# Substitutions in an antibody Fv against a CENP-V/GFA domain protein

An arginine on a β-strand stands out at this site on a CENP-V/GFA domain-containing protein from Pseudomonadota. Both variable domains of the starting antibody reached toward it. All structures here were modeled, and the changes in binding are computed estimates that no experiment has tested.

Target sequence: MTAPAAVHQGSCLCGGVRYETTAPLQGASHCHCSMCRKAHGAAFGSYGSVLREHHRFVSGQGLVRTYRSSPQVTRTFCSVCGSPLLWHSEGAHADWVAVPLGTLDTAYDAPPQKHIHVASKAAWVVICDGFRQESEG

Starting Fv: VH: EVQLVESGGGLVQPGGSLRLSCAASGFDLLFYQMHWVRQAPGKGLEWVAYINPLVSETSYADSVKGRFTISADTSKNTAYLQMNSLRAEDTAVYYCARGLKQGNFYMAYWGQGTLVTVSS VL: DIQMTQSPSSLSASVGDRVTITCRASQSISNLVAWYQQKPGKAPKLLIYSYRILLSGVPSRFSGSRSGTDFTLTISSLQPEDFATYYCQQLYWSENLWTFGQGTKVEIK

Computed backbone of the complex, before any changes:
Amino acid sequence: MTAPAAVHQGSCLCGGVRYETTAPLQGASHCHCSMCRKAHGAAFGSYGSVLREHHRFVSGQGLVRTYRSSPQVTRTFCSVCGSPLLWHSEGAHADWVAVPLGTLDTAYDAPPQKHIHVASKAAWVVICDGFRQESEG
Amino acid sequence: EVQLVESGGGLVQPGGSLRLSCAASGFDLLFYQMHWVRQAPGKGLEWVAYINPLVSETSYADSVKGRFTISADTSKNTAYLQMNSLRAEDTAVYYCARGLKQGNFYMAYWGQGTLVTVSS
Amino acid sequence: DIQMTQSPSSLSASVGDRVTITCRASQSISNLVAWYQQKPGKAPKLLIYSYRILLSGVPSRFSGSRSGTDFTLTISSLQPEDFATYYCQQLYWSENLWTFGQGTKVEIK
């Protein structure tokens, strides 16, 4: 059976893990929660979402590792270079995965963006873009 | 400055073997994807092979699978293309190329090429 | 397998002309498309990656665009140094295939 054509393709920093999606990424959220800040070493993590059935690793599956960062959340990353590759939560949206936008190799013309979990925003960051801000997301 | 210098081309008979070298300078080969791309006289570009030395990943075009082997010696900062069971259609200028950035596939840096002629 | 078909295979143009080269994918593909310029006796030079992003140092007269399965390289006002052969490339990595188009030769009229 022939797989559907890729809509997006992305990779980790070292290029050892590569993935693709067969549907557009939905949403563009910047998550300021403390776990996203620590997981990315950054002011926030930026994500787009796709149904799990429309995401697949196409190379380097043996380099992929998963960390359970809370009872409901898993974070997938490259074991060689550390790049975050997937975010997933059990519950109402368990059929979806979130893809860190910084790992995309294809262009992404993001829809209107939003900031979530702004109550946990780092004190050294100022949001000046005018996008919707949600305290808890 | 990033530089790539191919060597090892020449005249070889069908069924013969040849080893091409791509000497790299200005960057550490370990951290970049390296490609071989060939161009037959008067023809277009054809991707041949790549290597990601850091994760020991290689890949080959169908036209060369089983006959060509790409490798890297990071201590010499050099990539290689071992070509076995050569055929007339392998006659081409062979370029090595480096990705734009670590883990990147766009071929931003190229050598000047080395000619391989397969003729009896 | 994905094929990239360039058109035209060659064209003649004058300095100052607007030049358009099209590369058609045989099926729907992602935006991982590059454009290269090659002058006789020289190695190819990357111009555009991710179908529309100009590499640093590439003149702004070059642009890339997409409509469906058609990817287009445009030179808004052809200069003497732009006479060359141009190749598109798609990065179809789920099969680890990096397919080039067959090339378009741009010649002085």

Numbering runs sequentially along each chain and follows no antibody scheme. The arginine, target R18, formed a salt bridge with VH E57, hydrogen-bonded to VH Y50 and VL N96, and lay against VH F105 and VL W93. On one side, CDR-H2 and CDR-H3 met the target loop around C14. On the other, CDR-L1 covered target Q9, D105 and T106. Each candidate was made from the current lead and compared with it, beginning with this Fv.

## VH L54I + VL W93F

VH L54I + VL W93F gave a predicted gain and became the current lead. In CDR-H2, isoleucine rested against target V80 as leucine had. In CDR-L3, phenylalanine kept the tryptophan's packing on target Q9, G10, R18 and D105, gave up S11, and added a hydrogen bond from its backbone to Q9. Neighboring VL Y92 gained packing on Q9 and a hydrogen bond to the target A6 backbone. The smaller ring may have let the loop settle better, although neither substitution was tested alone.

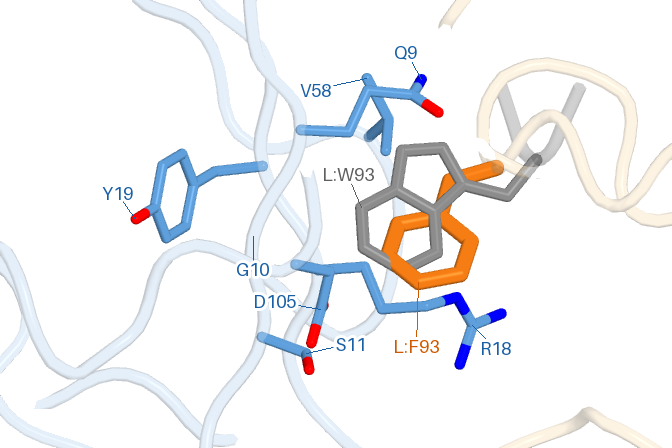
VL W93F beside target Q9, G10, S11, R18 and D105, with the old side chain in gray, the new one in orange and target residues in blue. Only one of the repeated predictions is pictured each time, with dashes for its possible hydrogen bonds; the text counts only contacts that most of the models share.

## VL L91D

With VL L91D, predicted affinity decreased sharply. This CDR-L3 leucine had only grazed target Q9, and aspartate made no lasting contact. The damage appeared elsewhere: VH Y50 lost its hydrogen bond to target R18, VH Q102 left target C14, and VL Y92 lost its bond to target A6. Leucine may have supported the surrounding loops, a role poorly suited to a charged group that prefers water.

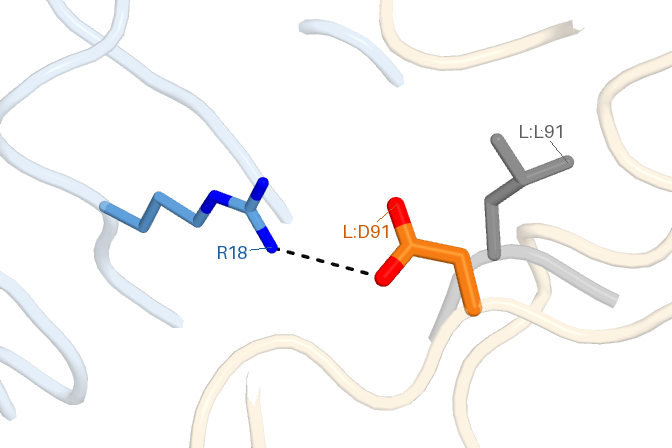
VL L91D, shown with target R18.

## VL S28T + VL S30T

VL S28T + VL S30T left predicted affinity essentially unchanged, and the current lead stayed. In CDR-L1, T28 packed on target A5, which serine had merely brushed. T30 preserved the contacts with target Q9 and also reached A6 and T106, as suits a residue that keeps serine's hydroxyl and adds a methyl group. The backbones of VL L91 and S94 gained hydrogen bonds to target Q9 and E20, respectively, while VL Y92 stopped packing on Q9. The extra contacts brought no net computed benefit.

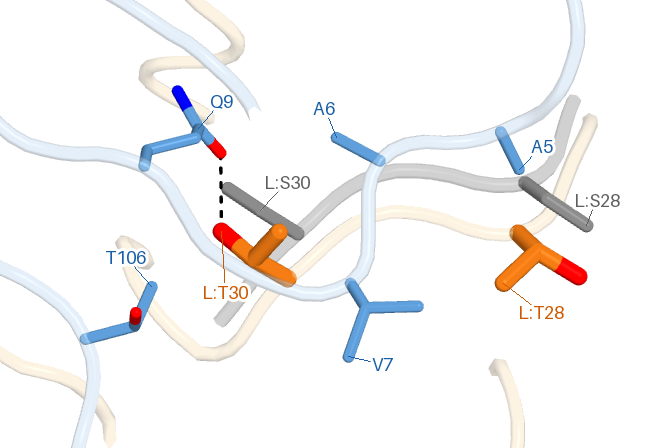
VL S28T + VL S30T near target A5, A6, Q9 and T106.

## VH G103R + VL R52G

The calculation disfavored VH G103R + VL R52G. The CDR-H3 glycine had lightly touched target S11, L13, C14 and G15, whereas arginine bonded to the target D105 backbone. VH Q102 lost its packing on target L13 and C14, and VL Y92 left target Q9, although VL S94 gained contact with target V58. In CDR-L2, removing R52 eliminated a salt bridge to target D109. Either substitution could have caused the loss.

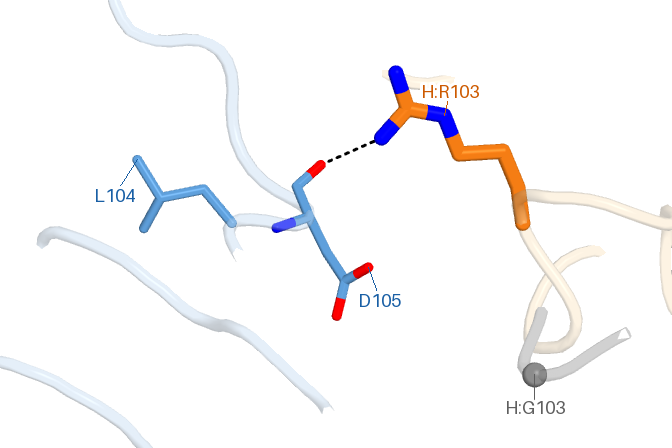
VH G103R near target L104 and D105, with the earlier binder superimposed on the new pose.

## VH G103I

VH G103I alone was expected to make a weaker binder. Isoleucine found no stable target contact, VH Q102 again left target L13 and C14, and VL Y92 lost its bond to target A6. New packing by VL S30, N31 and S94 did not compensate. Glycine takes little room and permits unusual backbone angles, and either property may have helped CDR-H3 lie against the target loop.

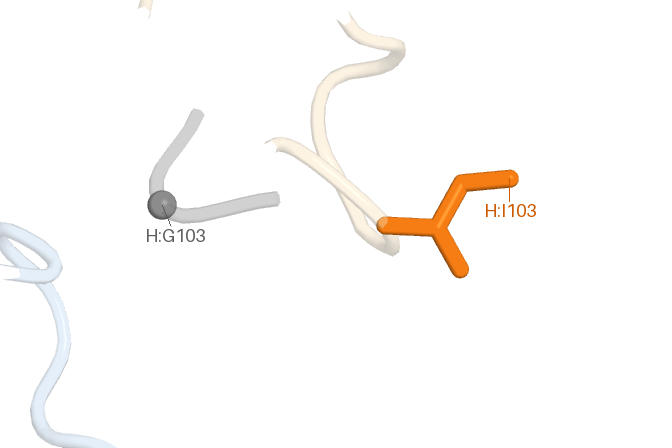
VH G103I, with the earlier binder superimposed on the new pose and no target residue near enough to draw.

## VL S94R + VL L97I

Predicted affinity increased with VL S94R + VL L97I, and both were carried forward. At CDR-L3 position 94, serine had hydrogen-bonded to target Q9 and E20. The longer, positive arginine formed a salt bridge with E20 and reached the target P4 backbone, despite approaching the like charge of target R56. The hydrogen bond to target S59 passed from VH E57 to VL N96. Position 97 made no steady contact with either side chain, so R94 was the likelier contributor, though an indirect effect of I97 remained possible.

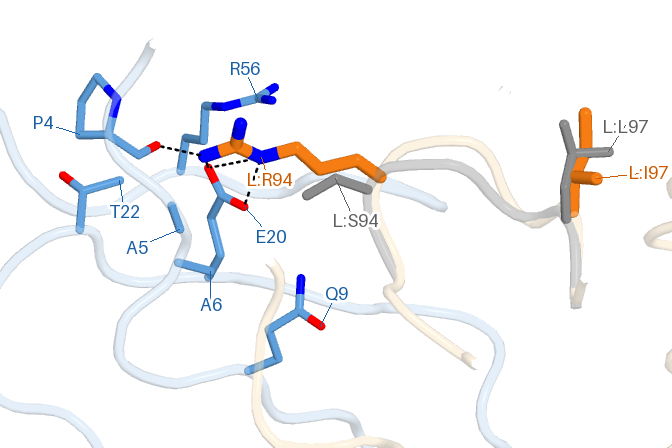
VL S94R + VL L97I, shown with target P4, Q9, E20 and R56.

## VL R94H

VL R94H produced a large predicted loss. Histidine hydrogen-bonded to target R56 but kept neither the E20 salt bridge nor the P4 bond. VL F93 also lost its backbone bond to target Q9, and target S59 switched back to VH E57. Shorter and usually neutral, histidine apparently could not supply arginine's reach and charge.

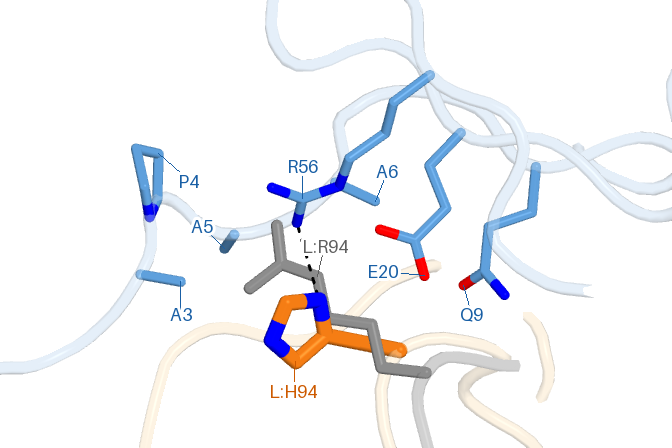
VL R94H among target P4, Q9, E20 and R56.

## VH Y50Q + VL R94Y

The candidate with VH Y50Q + VL R94Y was expected to be a much weaker binder. In CDR-H2, glutamine failed to reproduce the tyrosine's hydrogen bond to target R18. VL Y94 lay against target R56 and V58 in place of bonding to P4 and E20. VL Y92 lost its bond to target A6 and its packing on Q9, and target S59 again changed partners. With polar anchors removed in both chains, the cost could not be assigned to either substitution.

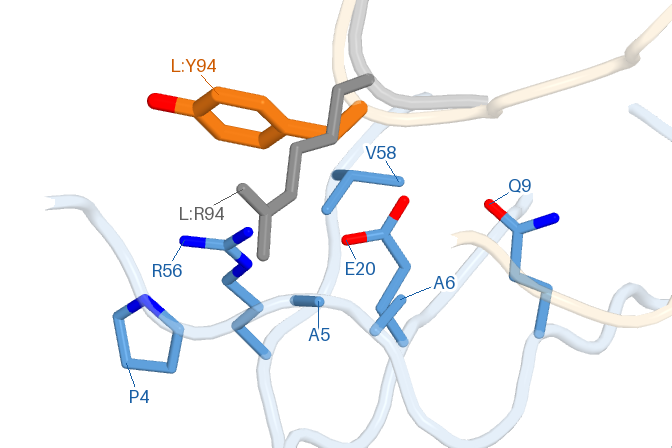
VL R94Y near target P4, E20, R56 and V58.

## VL Y92V + VL R94S

VL Y92V + VL R94S decreased predicted affinity. Y92 had packed on target A6 and Q9 and bonded to the A6 backbone; valine, short and lacking a hydroxyl, made none of these contacts. S94 reached target E20 through its backbone, with no salt bridge. VL S30 lost its packing on target Q9 and VL F93 its bond there, despite new packing by F93 and VH F105 nearby. Together the substitutions seemed to loosen the hold on the target's N-terminal segment.

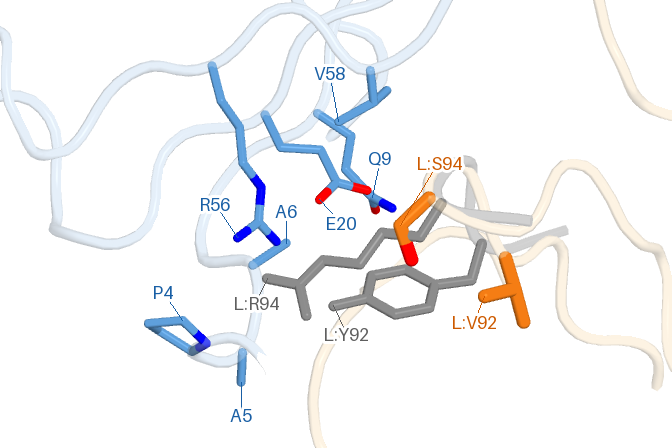
VL Y92V + VL R94S beside target P4, A6, Q9 and E20.

## VH N52D + VL N96Q

VH N52D + VL N96Q was strongly disfavored by the calculation, which could not place the Fv with confidence. In the current lead, VH N52 bonded to the target C14 backbone, and VL N96 to target R18 and S59. Aspartate lacks asparagine's hydrogen-bond donor, and glutamine holds its amide one carbon farther out. Either might have upset a close polar fit, but the uncertain pose allowed no explanation from contacts.

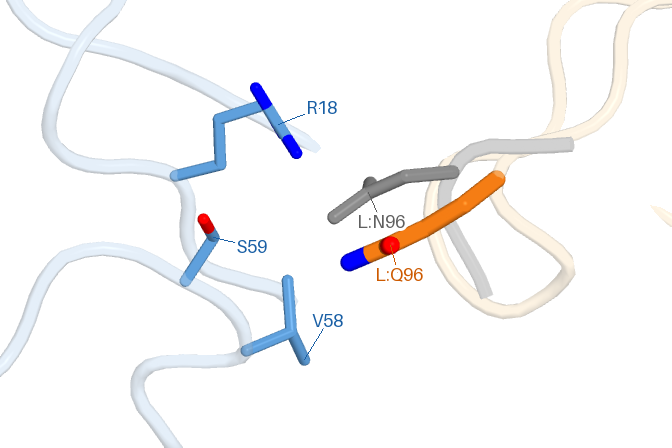
VL N96Q, shown with target R18, V58 and S59.

## VH G103I + VL N96A

A predicted loss followed VH G103I + VL N96A. Isoleucine again made no steady contact, and VH Q102 left target L13. Alanine, with no polar side chain, only skimmed target R18 and lost the bonds to R18 and S59. VL F93 lost its bond to target Q9, while VH F105 gained packing on target S11. Since G103I had already been disfavored alone, the cost of N96A remained unclear.

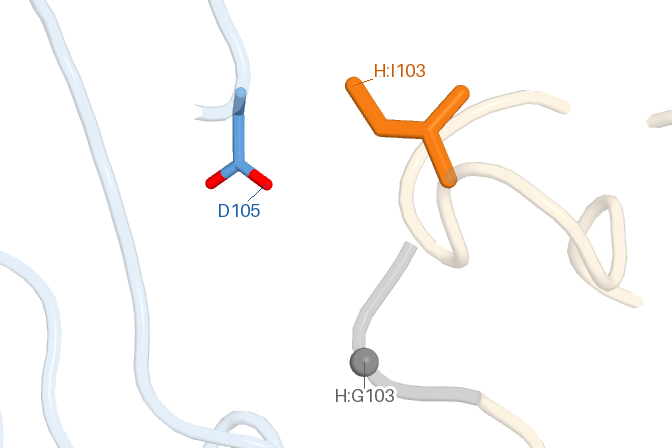
VH G103I near target D105, with the earlier binder superimposed on the new pose.

## VL F93L

For VL F93L, the result was a predicted loss. Leucine still packed on target Q9 and R18 but gave up G10, D105 and the backbone bond to Q9. VH Y50 also lost its bond to R18, and target S59 returned to VH E57. A flat ring probably covered this stretch of strand better than a branched aliphatic group. With tryptophan having appeared in a weaker predicted design too, phenylalanine looked like a suitable size.

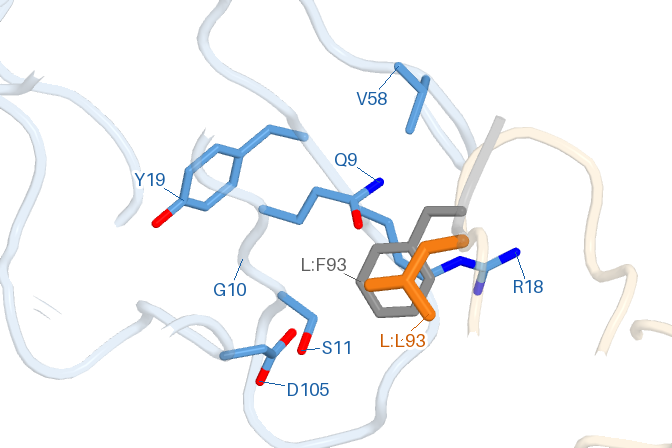
VL F93L against target Q9, G10, R18 and D105.

## VH E57L + VH G103M

Predicted affinity fell steeply with VH E57L + VH G103M. Leucine removed the CDR-H2 salt bridge to target R18 and only brushed S59. Methionine made no lasting contact, and VH Q102 lost target L13, as with every replacement of G103. VL Y92 left target A6, and fresh packing by VH F105 and VL F93 did not make up the difference. Depriving R18 of its countercharge plausibly added to the cost of replacing glycine, though E57L was not tested alone.

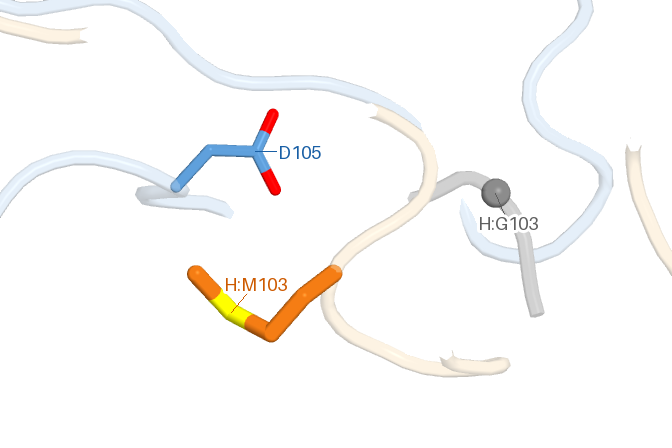
VH G103M near target D105, with the earlier binder superimposed on the new pose.

## VL N31D

VL N31D was favored by the calculation and entered the current lead. The CDR-L1 asparagine had made only glancing contact with target T106. Aspartate packed against T106 and hydrogen-bonded to the target A107 backbone, with no changes noted elsewhere. A carboxylate is a good acceptor for a backbone NH, which may explain the better fit to this loop.

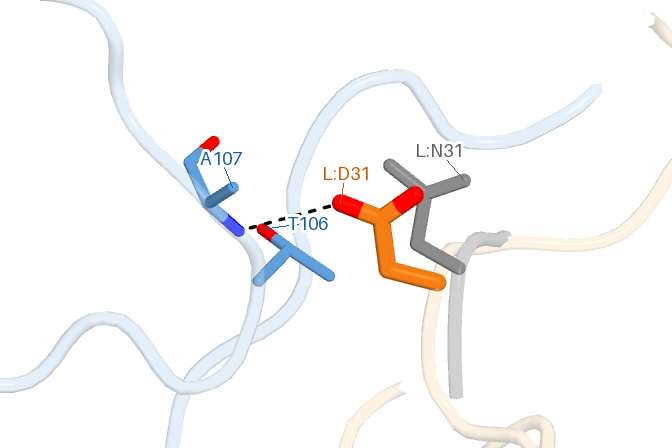
VL N31D beside target T106 and A107.

## VL D31S + VL R94K

VL D31S + VL R94K was expected to be a weaker binder and was set aside. S31 kept a bond to the target A107 backbone but lost the packing on T106. K94 only grazed target Q9, engaging neither E20 nor P4. Positive charge alone therefore did not preserve those contacts, perhaps because they needed arginine's broad guanidinium group. Either substitution could have contributed to the loss.

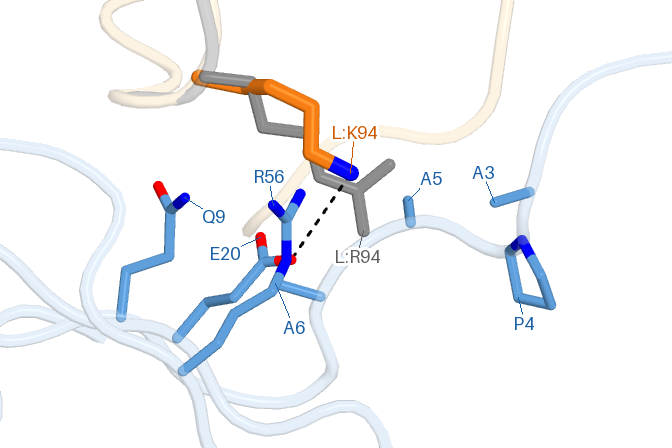
VL R94K near target P4, Q9, E20 and R56.

## The resulting design

The best design carried VH L54I + VL N31D + VL W93F + VL S94R + VL L97I. It was expected to be a much stronger binder than the starting Fv, and its interface was modeled with confidence.

Final Fv: VH: EVQLVESGGGLVQPGGSLRLSCAASGFDLLFYQMHWVRQAPGKGLEWVAYINPIVSETSYADSVKGRFTISADTSKNTAYLQMNSLRAEDTAVYYCARGLKQGNFYMAYWGQGTLVTVSS VL: DIQMTQSPSSLSASVGDRVTITCRASQSISDLVAWYQQKPGKAPKLLIYSYRILLSGVPSRFSGSRSGTDFTLTISSLQPEDFATYYCQQLYFRENIWTFGQGTKVEIK

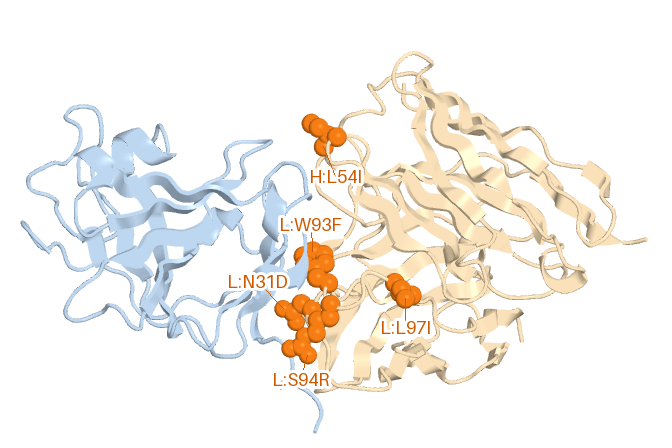
The whole final complex, with the target in pale blue, the Fv in pale orange and the side chains that differ from the start as orange spheres.

## What this target wants from a binder

The predictions favor surrounding target R18 with an acid at VH 57, hydrogen-bonding partners at VH Y50 and VL N96, and aromatic rings at VH F105 and VL F93. In the best model, the target C14 backbone bonded to the amides of VH Q33 and N52, while aliphatic VH I54 and V55 covered the patch around target V80.

In VL, the favored design used tyrosine at 92 for target A6 and Q9, phenylalanine at 93 along the strand, arginine at 94 for target E20 and P4, and aspartate at 31 for target T106 and A107. Small hydroxyl residues, serine or threonine, served equally at VL 28 and 30.

The predictions argue against bulk at VH G103, an acid at VL L91, leucine at VL 93, and replacing VL R94. They also discourage disturbing the partners of target R18 and C14, though that evidence came mostly from paired substitutions. Residues that scarcely touched the target could still matter, apparently by holding their neighbors in place.